# Minibinder edits against a secreted protein from Erysipelotrichaceae

The target is a secreted protein from Erysipelotrichaceae.

Target sequence: MRKMIAAAAAMMLSFTVISAKGTTVHAEDAMGTGGRIYFNNGYSVALNWADPFDAYAVQSITDAQDSAVEESYGGSTLIADHNTQGFDVIKQYGVGSTMKIIDEQGNTTTYVCISYYPSVSWYNGIVTLPDGRDAWYGDSALWLKTCNSDGTNTVSYWTPLWY

Starting binder sequence: NKEEKLKEKVKNASEPFRKNLIEVIEGLFDGEKYGGSKAYLKAHEKVVATASIEDLRKLFPDYSEEDLKIVLKALKKSPGFLIIFLNFLYKN

Predicted structure:
């Protein structure tokens, strides 16, 4: 019998991508839509859901003030915004950093950063990590993303803490 | 409270591994200690420099040596895995 923490360790050591196999990315129910994400330096931004395949909606949400897009990818969530509107704050928060999301119902979830990638490619809604994995692996995964000036992206992977 | 619950999960670890784990736990509950600084990476280095199979066996007495080696290797290689490791101890 393989214990769960040893299995998780083996996955992280292998750098083998456990992609969402054959996954069609689906817009999820707007659970959590209309909430806010709060960083420890006092910056916060409202979260607005969009279908990840509706590029116009995604652009409109990220172009608006006090608005970051929240997109769902097969059970994982991406939160993204322009680096010029304050979301560049995520570049300050690497592994071990915490932040909070307060949903529309007022429920607070604390997240901790477990991976930080300062410069990765984004293509067609998919972030390819340096090890070849897509950025949406694992259930309940939360990704934060913002652009760099050179066209690459800063991306970080977060998980709920003490749940 | 949650911090004390997690500290109880590591009480049987050997020194200095236990002390270094406690430091990380306290930092994660602080909310600001590791906020984007290299402080977490330094705390992680201290944990892994003092971690051994024997330390892990005390936390997981029914794990095989092969599984403990895999866990130790992941702890050493991935700072993020230490957080996953602590979150797992909290839950279980």
């Amino acid at each position: 019998m393989r214990k769960m923490i040893a299995a998780a360790a083996a996955m992280m050591l292998s750098f083998t991508v456990i992609s969402a196999k054959g996954t069609t990315v689906h817009a999820e129910d707007a659970m959590g839509t209309g909430g806010r994400i709060y960083f420890n330096n006092g910056y916060s931004v409202a979260l607005n859901w969009a279908d990840p395949f509706d590029a116009y909606a995604v652009q409109s949400i990220t172009d608006a003030q006090d608005s970051a897009v929240e997109e769902s990818y097969g059970g994982s969530t991406l939160i993204a915004d322009h680096n010029t509107q304050g979301f560049d704050v995520i570049k300050q928060y690497g592994v071990g950093s915490t932040m909070k999301i307060i949903d529309e119902q007022g429920n607070t979830t604390t997240y901790v950063c477990i991976s930080y990638y300062p410069s990765v490619s984004w293509y067609n809604g998919i972030v390819t990590l340096p090890d070849g994995r897509d950025a949406w692996y694992g259930d309940s995964a939360l990704w934060l993303k913002t652009c760099n000036s050179d066209g690459t992206n800063t991306v970080s992977y977060w998980t709920p803490l003490w749940y | 409270n949650k911090e004390e619950k997690l500290k109880e999960k590591v009480k049987n670890a050997s020194e200095p591994f236990r002390k270094n784990l406690i430091e990380v736990i306290e930092g994660l509950f602080d909310g600001e200690k590791y906020g984007g600084s290299k402080a977490y990476l330094k705390a992680h280095e201290k944990v892994v420099a003092t971690a051994s199979i024997e330390d892990l066996r005390k936390l997981f007495p029914d794990y095989s040596e092969e599984d403990l080696k895999i866990v130790l290797k992941a702890l050493k290689k991935s700072p993020g895995f230490l957080i996953i490791f602590l979150n797992f101890l909290y839950k279980n």

All structures and binding outcomes here are model predictions, so experiments could tell a different story.

## The target's N-terminal helix, Trp162 and Thr98

The first candidate, I70E, replaces an isoleucine in binder helix 5 that rests against the target's Ala9 and Ala10. Its predicted binding resembles that of the starting design, which remains the incumbent. Glu70 only grazes those alanines and target Leu13, so close hydrophobic contact here seems dispensable.

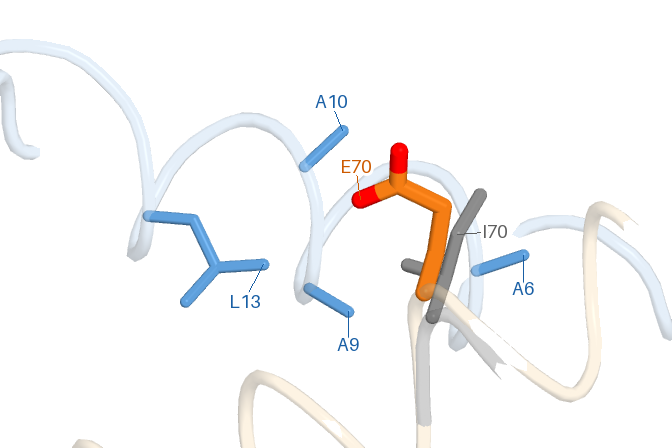
I70E beside Ala6, Ala9, Ala10 and Leu13, with the old side chain in gray, the new one in orange and these target residues in blue. Throughout, dashed lines are the polar contacts of just the one model drawn; the text counts only contacts that most of the models share.

L6F enlarges a leucine in binder helix 1 that touches target Trp162. Set against the incumbent, its modelled affinity comes out about even, and the edit is dropped. Phe6 makes no lasting target contact. Nearby contacts reshuffle, with binder Lys91 reaching Trp162 and binder Leu28 leaving it, so gains and losses may cancel.

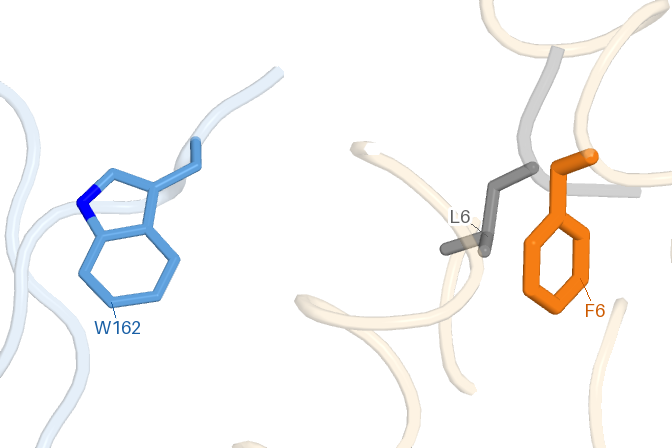
L6F beside target Trp162.

G31S adds a side chain to a binder loop glycine whose backbone hydrogen-bonds to target Asn40 and Thr98. Candidate versus incumbent: they are predicted to bind about the same, and glycine stays. Ser31 only brushes those residues, which suggests that the glycine's hydrogen bonds contribute little.

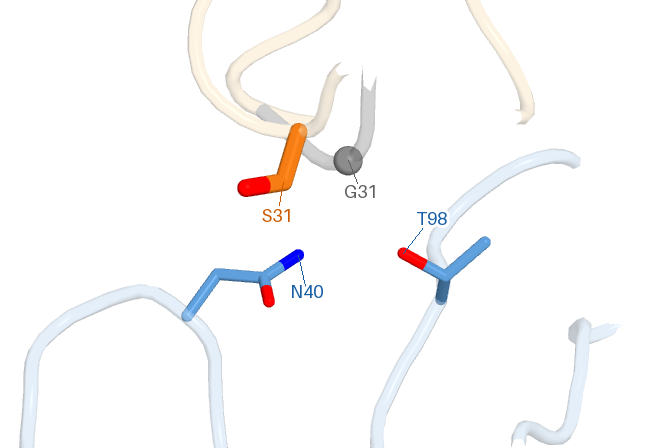
G31S beside target Asn40 and Thr98.

## The target's strands and Ile5

I83M changes an isoleucine in binder helix 6 that sits on the target's strand residues Val112 and Ile114. The computed result is a large regression from the incumbent. The candidate cannot be placed reliably on the target, so its contacts are unknown. Compact isoleucine may fit this hydrophobic patch better than the longer, more flexible methionine.

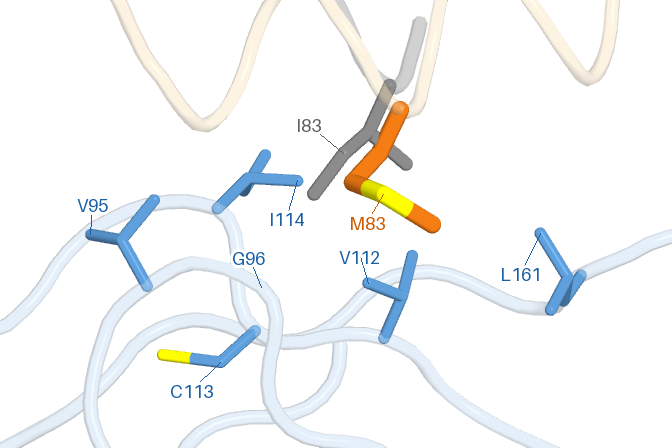
I83M among target Val95, Val112, Ile114 and Leu161.

F85Y adds a hydroxyl to a phenylalanine in binder helix 6 that only skims target Ile5. Binding rises, per the model, and this candidate becomes the incumbent. Tyr85 settles against Ile5, and binder Tyr63 gains a hydrogen bond to the Ile5 backbone. A better seat on the target helix probably outweighs the contacts lost by binder Val71 and Leu86.

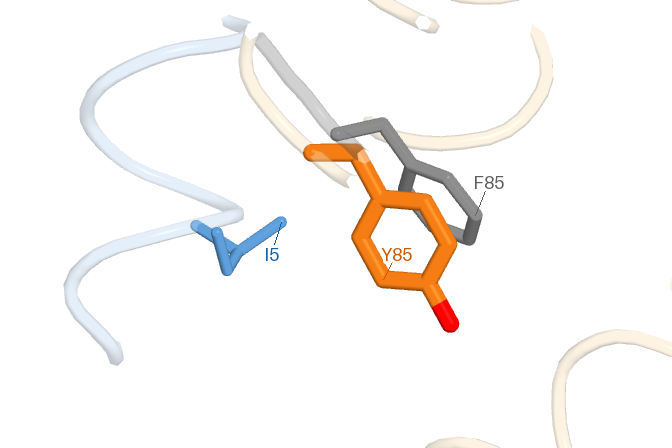
F85Y beside target Ile5.

Y40W enlarges a tyrosine in binder helix 3 that lies over target Val95 and Gly96. Predicted binding trails that of the incumbent. Trp40 covers the same residues, but binder Ser37 loses touch with target Gly94, and the newly gained Ile5 interactions disappear. The bigger ring may shift the binder without reaching any additional residue itself.

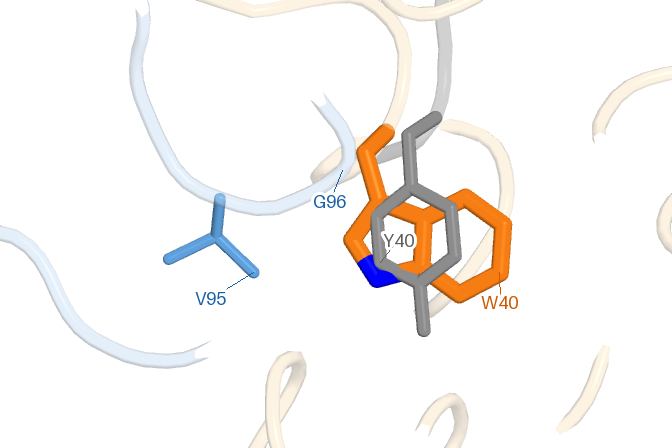
Y40W beside target Val95 and Gly96.

L28Y replaces a leucine in binder helix 2 that touches target Trp162. Its modelled affinity comes out ahead, so Tyr28 joins Tyr85 in the incumbent. The tyrosine keeps Trp162, extends to target Gly96, Thr98, Val112 and Leu161, and hydrogen-bonds to the Gly96 backbone. The backbones of binder Gly35 and Ser37 also gain bonds to target Asn40 and Ser97, respectively. A long ring with a polar tip seems to suit a site where hydrophobic side chains border exposed backbone.

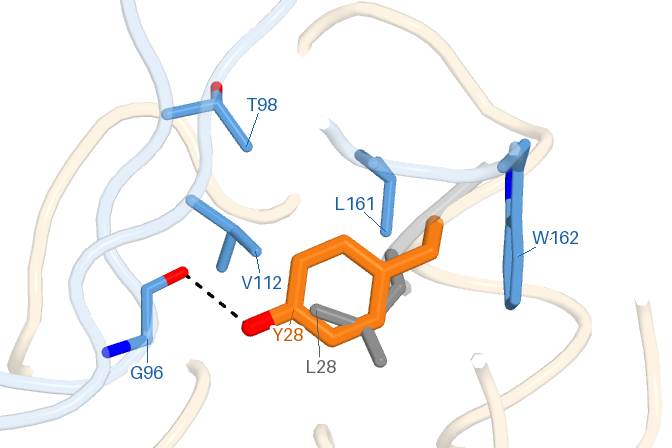
L28Y among target Gly96, Thr98, Val112, Leu161 and Trp162.

## Binder helices 5 and 6 and the target's termini

I70F and P79V come together. Binder Ile70 rests on target Ala9 and Ala10, while Pro79, at the start of binder helix 6, lightly touches target Val95. Versus the incumbent, the candidate is predicted to bind far more weakly, and no dependable arrangement of the complex emerges. Phenylalanine might crowd the target helix, or losing proline might unsettle the start of helix 6, but the effects cannot be separated.

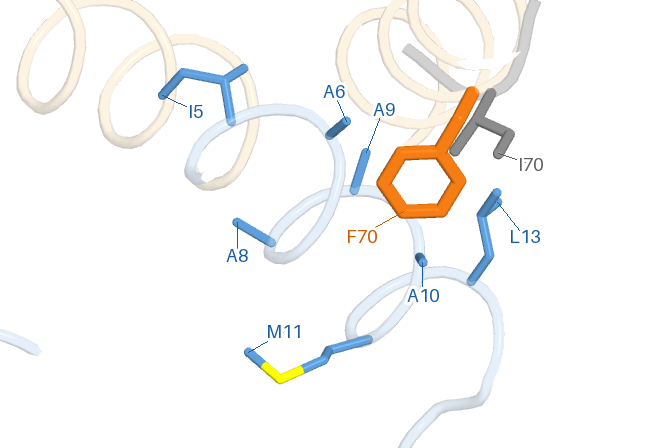
I70F, laid onto the earlier design's pose, near target Ala6, Ala9, Ala10 and Leu13.

L89Y alters a leucine in binder helix 6 that just reaches target Met1. The prediction is a large step back from the incumbent. The binder's placement becomes uncertain, so contacts do not explain the loss. One possibility is that the larger ring disturbs the binder's own packing.

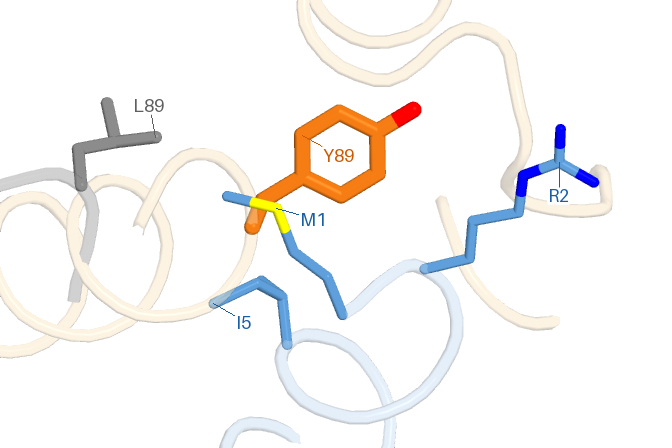
L89Y, laid onto the earlier design's pose, near target Met1, Arg2 and Ile5.

Y90L removes a ring in binder helix 6 that leans on target Trp162. Binding drops, per the model. Leu90 still touches Trp162, binder Lys2 gains a hydrogen bond to that residue's backbone, and binder Tyr63 regains packing against target Ile5. These contacts do not account for the drop, though an aromatic ring may be a better partner for tryptophan.

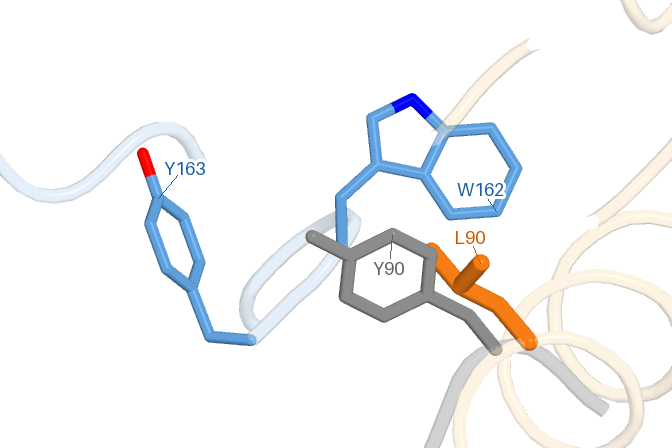
Y90L beside target Trp162 and Tyr163.

N87Q and F88H change neighbours in binder helix 6. Asn87 hydrogen-bonds to the backbone of target Pro160 and Trp162 and touches Leu161, while Phe88 lies against target Met1, Met4 and Ile5. Predicted binding surpasses that of the incumbent, and both edits are carried forward.

Gln87 hydrogen-bonds to target Thr159 and the backbone of Pro160 and Leu161, and rests on Trp162. His88 retains only Ile5, and binder Leu86 loses contact with Trp162. The longer amide may reach the target's polar groups more comfortably, but neither edit can be credited alone.

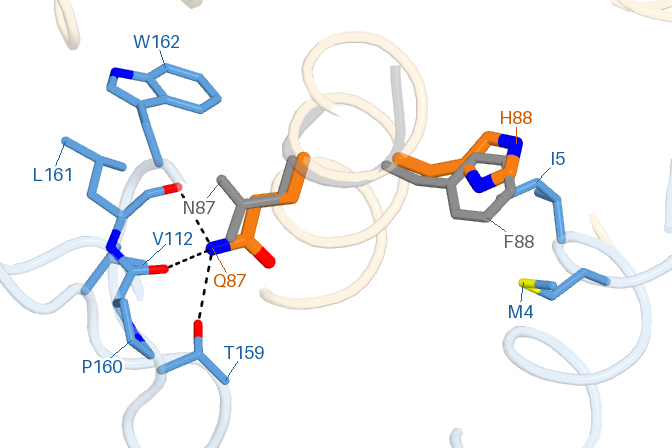
N87Q and F88H with target Met4, Ile5, Thr159, Pro160, Leu161 and Trp162.

K73Q and I83T alter binder Lys73, which lies against target Leu13, and binder Ile83, which sits on target Val112 and Ile114. Computed affinity comes out far behind the incumbent's. Both new residues keep those partners, but binder Tyr28 loses its hydrogen bond and packing with target Gly96. Since I83M also fares badly, a smaller, polar threonine on the hydrophobic patch is the likelier cause, although K73Q may contribute.

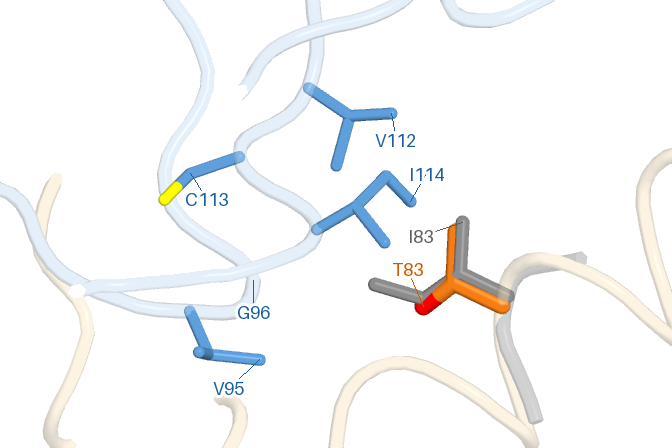
I83T among target Val95, Gly96, Val112 and Ile114.

## Around the target's Asn40, Trp162 and Val95

G35Y and Q87Y put tyrosines in place of a binder loop glycine, whose backbone bonds to target Asn40, and the glutamine that engages target Thr159 through Trp162. Against the incumbent, the candidate is expected to bind much more weakly. It has no trustworthy modelled position on the target. The loop may need glycine's flexibility, or a ring may not fit where the amide does, and either could explain the result.

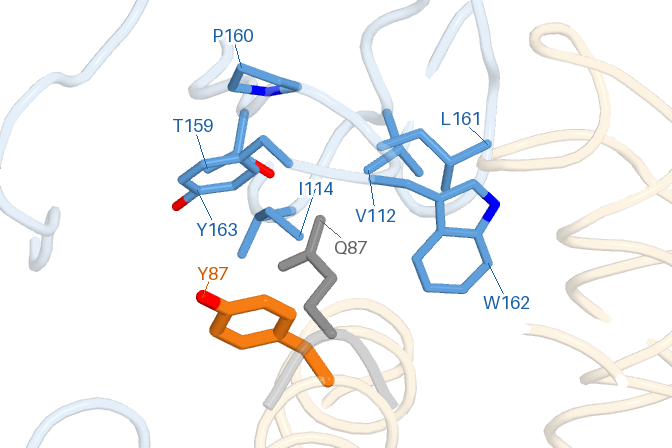
Q87Y, laid onto the earlier design's pose, near target Val112, Ile114 and Thr159 through Tyr163.

Y28L reverts the binder tyrosine that spans from target Gly96 to Trp162. Modelled binding registers a regression from the incumbent. Leu28 touches only target Leu161 and Trp162, and the Gly96 hydrogen bond is gone. Binder Tyr34 and Gly35 lose their bonds to target Thr98 and Asn40, although binder Gly31 regains one to Thr98. The reversal supports the idea that tyrosine's reach and hydroxyl help seat this region.

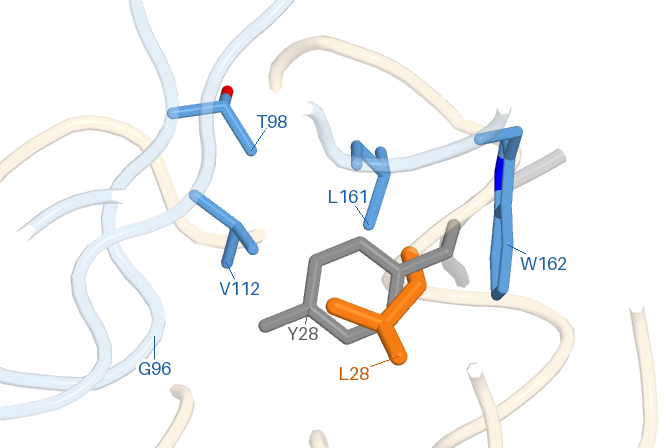
Y28L among target Gly96, Thr98, Val112, Leu161 and Trp162.

Y90Q puts an amide in place of the binder ring that leans on target Trp162. Binding falls in the model. Gln90 still touches Trp162, while binder Pro79 loses contact with target Val95. With leucine and glutamine both falling short, the tryptophan appears to prefer a broad aromatic neighbour here.

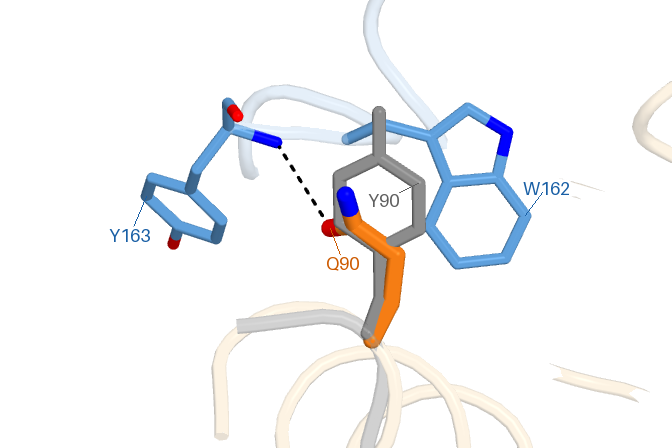
Y90Q beside target Trp162 and Tyr163.

F29L and F81L shrink binder Phe29, which touches target Trp162, and binder Phe81, which covers target Ile5, Ala9 and Met12. Predicted binding trails the incumbent's by a wide margin. Leu29 has no persistent target contact, and Leu81 keeps only Met12. Binder Tyr34 also loses its bonds to target Thr98, and binder Ser78 leaves Met12. Reduced hydrophobic coverage is the probable cause, with each edit's share unknown.

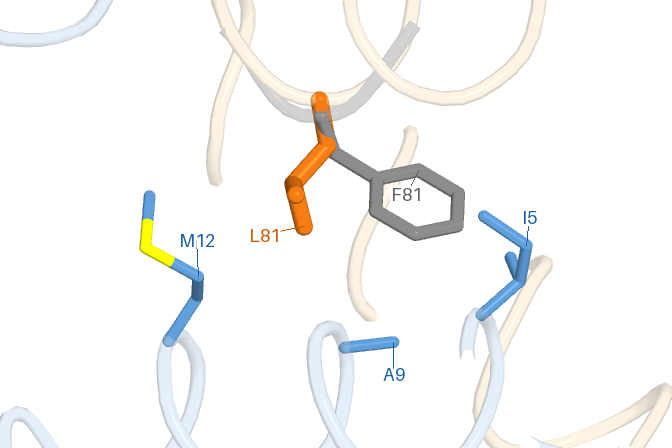
F81L beside target Ile5, Ala9 and Met12.

Q87R lengthens and charges the binder side chain that bonds to target Thr159, Pro160 and Leu161. Its modelled affinity comes out far behind the incumbent's. Arg87 keeps the Thr159 and Pro160 bonds and touches target Trp162 and Tyr163, but loses the Leu161 backbone bond. Binder Tyr34, Tyr63 and Pro79 also give up contacts, while Phe81 picks up target Ala8. Arginine may be too long for the site, or its charge costly to bury.

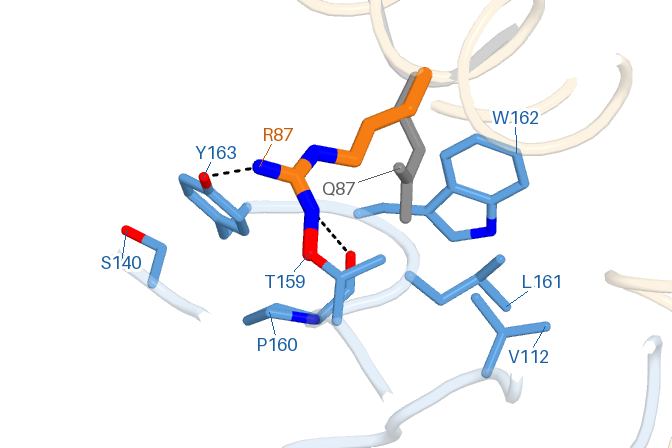
Q87R near target Val112, Ser140 and Thr159 through Tyr163.

P79Y replaces the proline that opens binder helix 6 and now rests on target Val95. Versus the incumbent, the candidate is predicted to bind far more weakly. Tyr79 still touches Val95, and binder Ser78 loses target Met12, a small change for so large a loss. Proline's rigidity may help position the helix and the loop before it, which would also fit the candidate containing P79V.

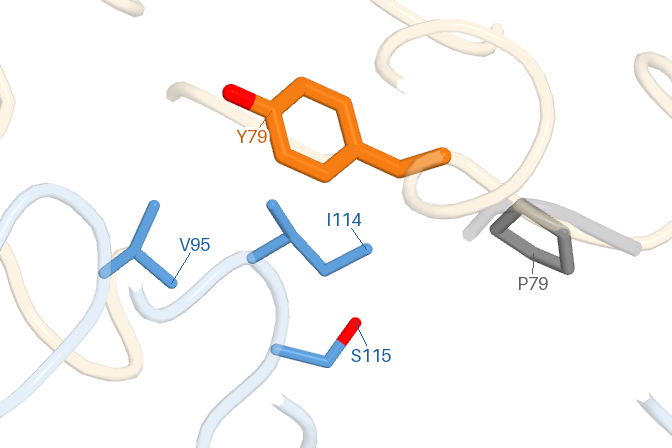
P79Y, with the old binder laid onto the new pose, near target Val95, Ile114 and Ser115.

## The whole interface

The best design carries L28Y, F85Y, N87Q and F88H. It is predicted to bind far better than the starting design, and its interface is modelled with confidence.

Final binder sequence: NKEEKLKEKVKNASEPFRKNLIEVIEGYFDGEKYGGSKAYLKAHEKVVATASIEDLRKLFPDYSEEDLKIVLKALKKSPGFLIIYLQHLYKN

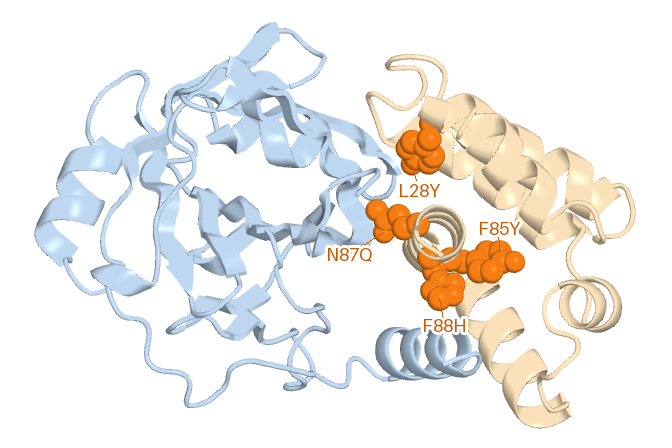
The final complex, with the target in pale blue, the binder in pale orange and side chains that differ from the start as orange spheres.

The predictions favor a binder that surrounds target Trp162 with aromatic rings and hydrogen-bonds to the nearby backbone. Binder Tyr28 has the clearest support, bridging from Trp162 to target Gly96. Binder position 90 does better with tyrosine than with leucine or glutamine. At position 87, a neutral amide suits the target's Thr159 to Trp162 stretch, though glutamine's advantage is seen only together with His88.

The target's hydrophobic surfaces favor closely fitted side chains: binder Ile83 on target Val112 and Ile114, and binder Tyr85 on target Ile5. Binder Pro79 is worth keeping, as are Phe29 and Phe81, although those rings are tested only as a pair. Binder positions 6, 31 and 70 tolerate the single edits tried, without gain.

The predictions disfavor methionine at binder position 83, arginine at 87, tryptophan at 40 and tyrosine at 79 or 89. Threonine at 83 and tyrosine at 35 or 87 are also suspect, on evidence from paired edits. Added bulk looks useful where it reaches new target surface or backbone while leaving the main anchors in place.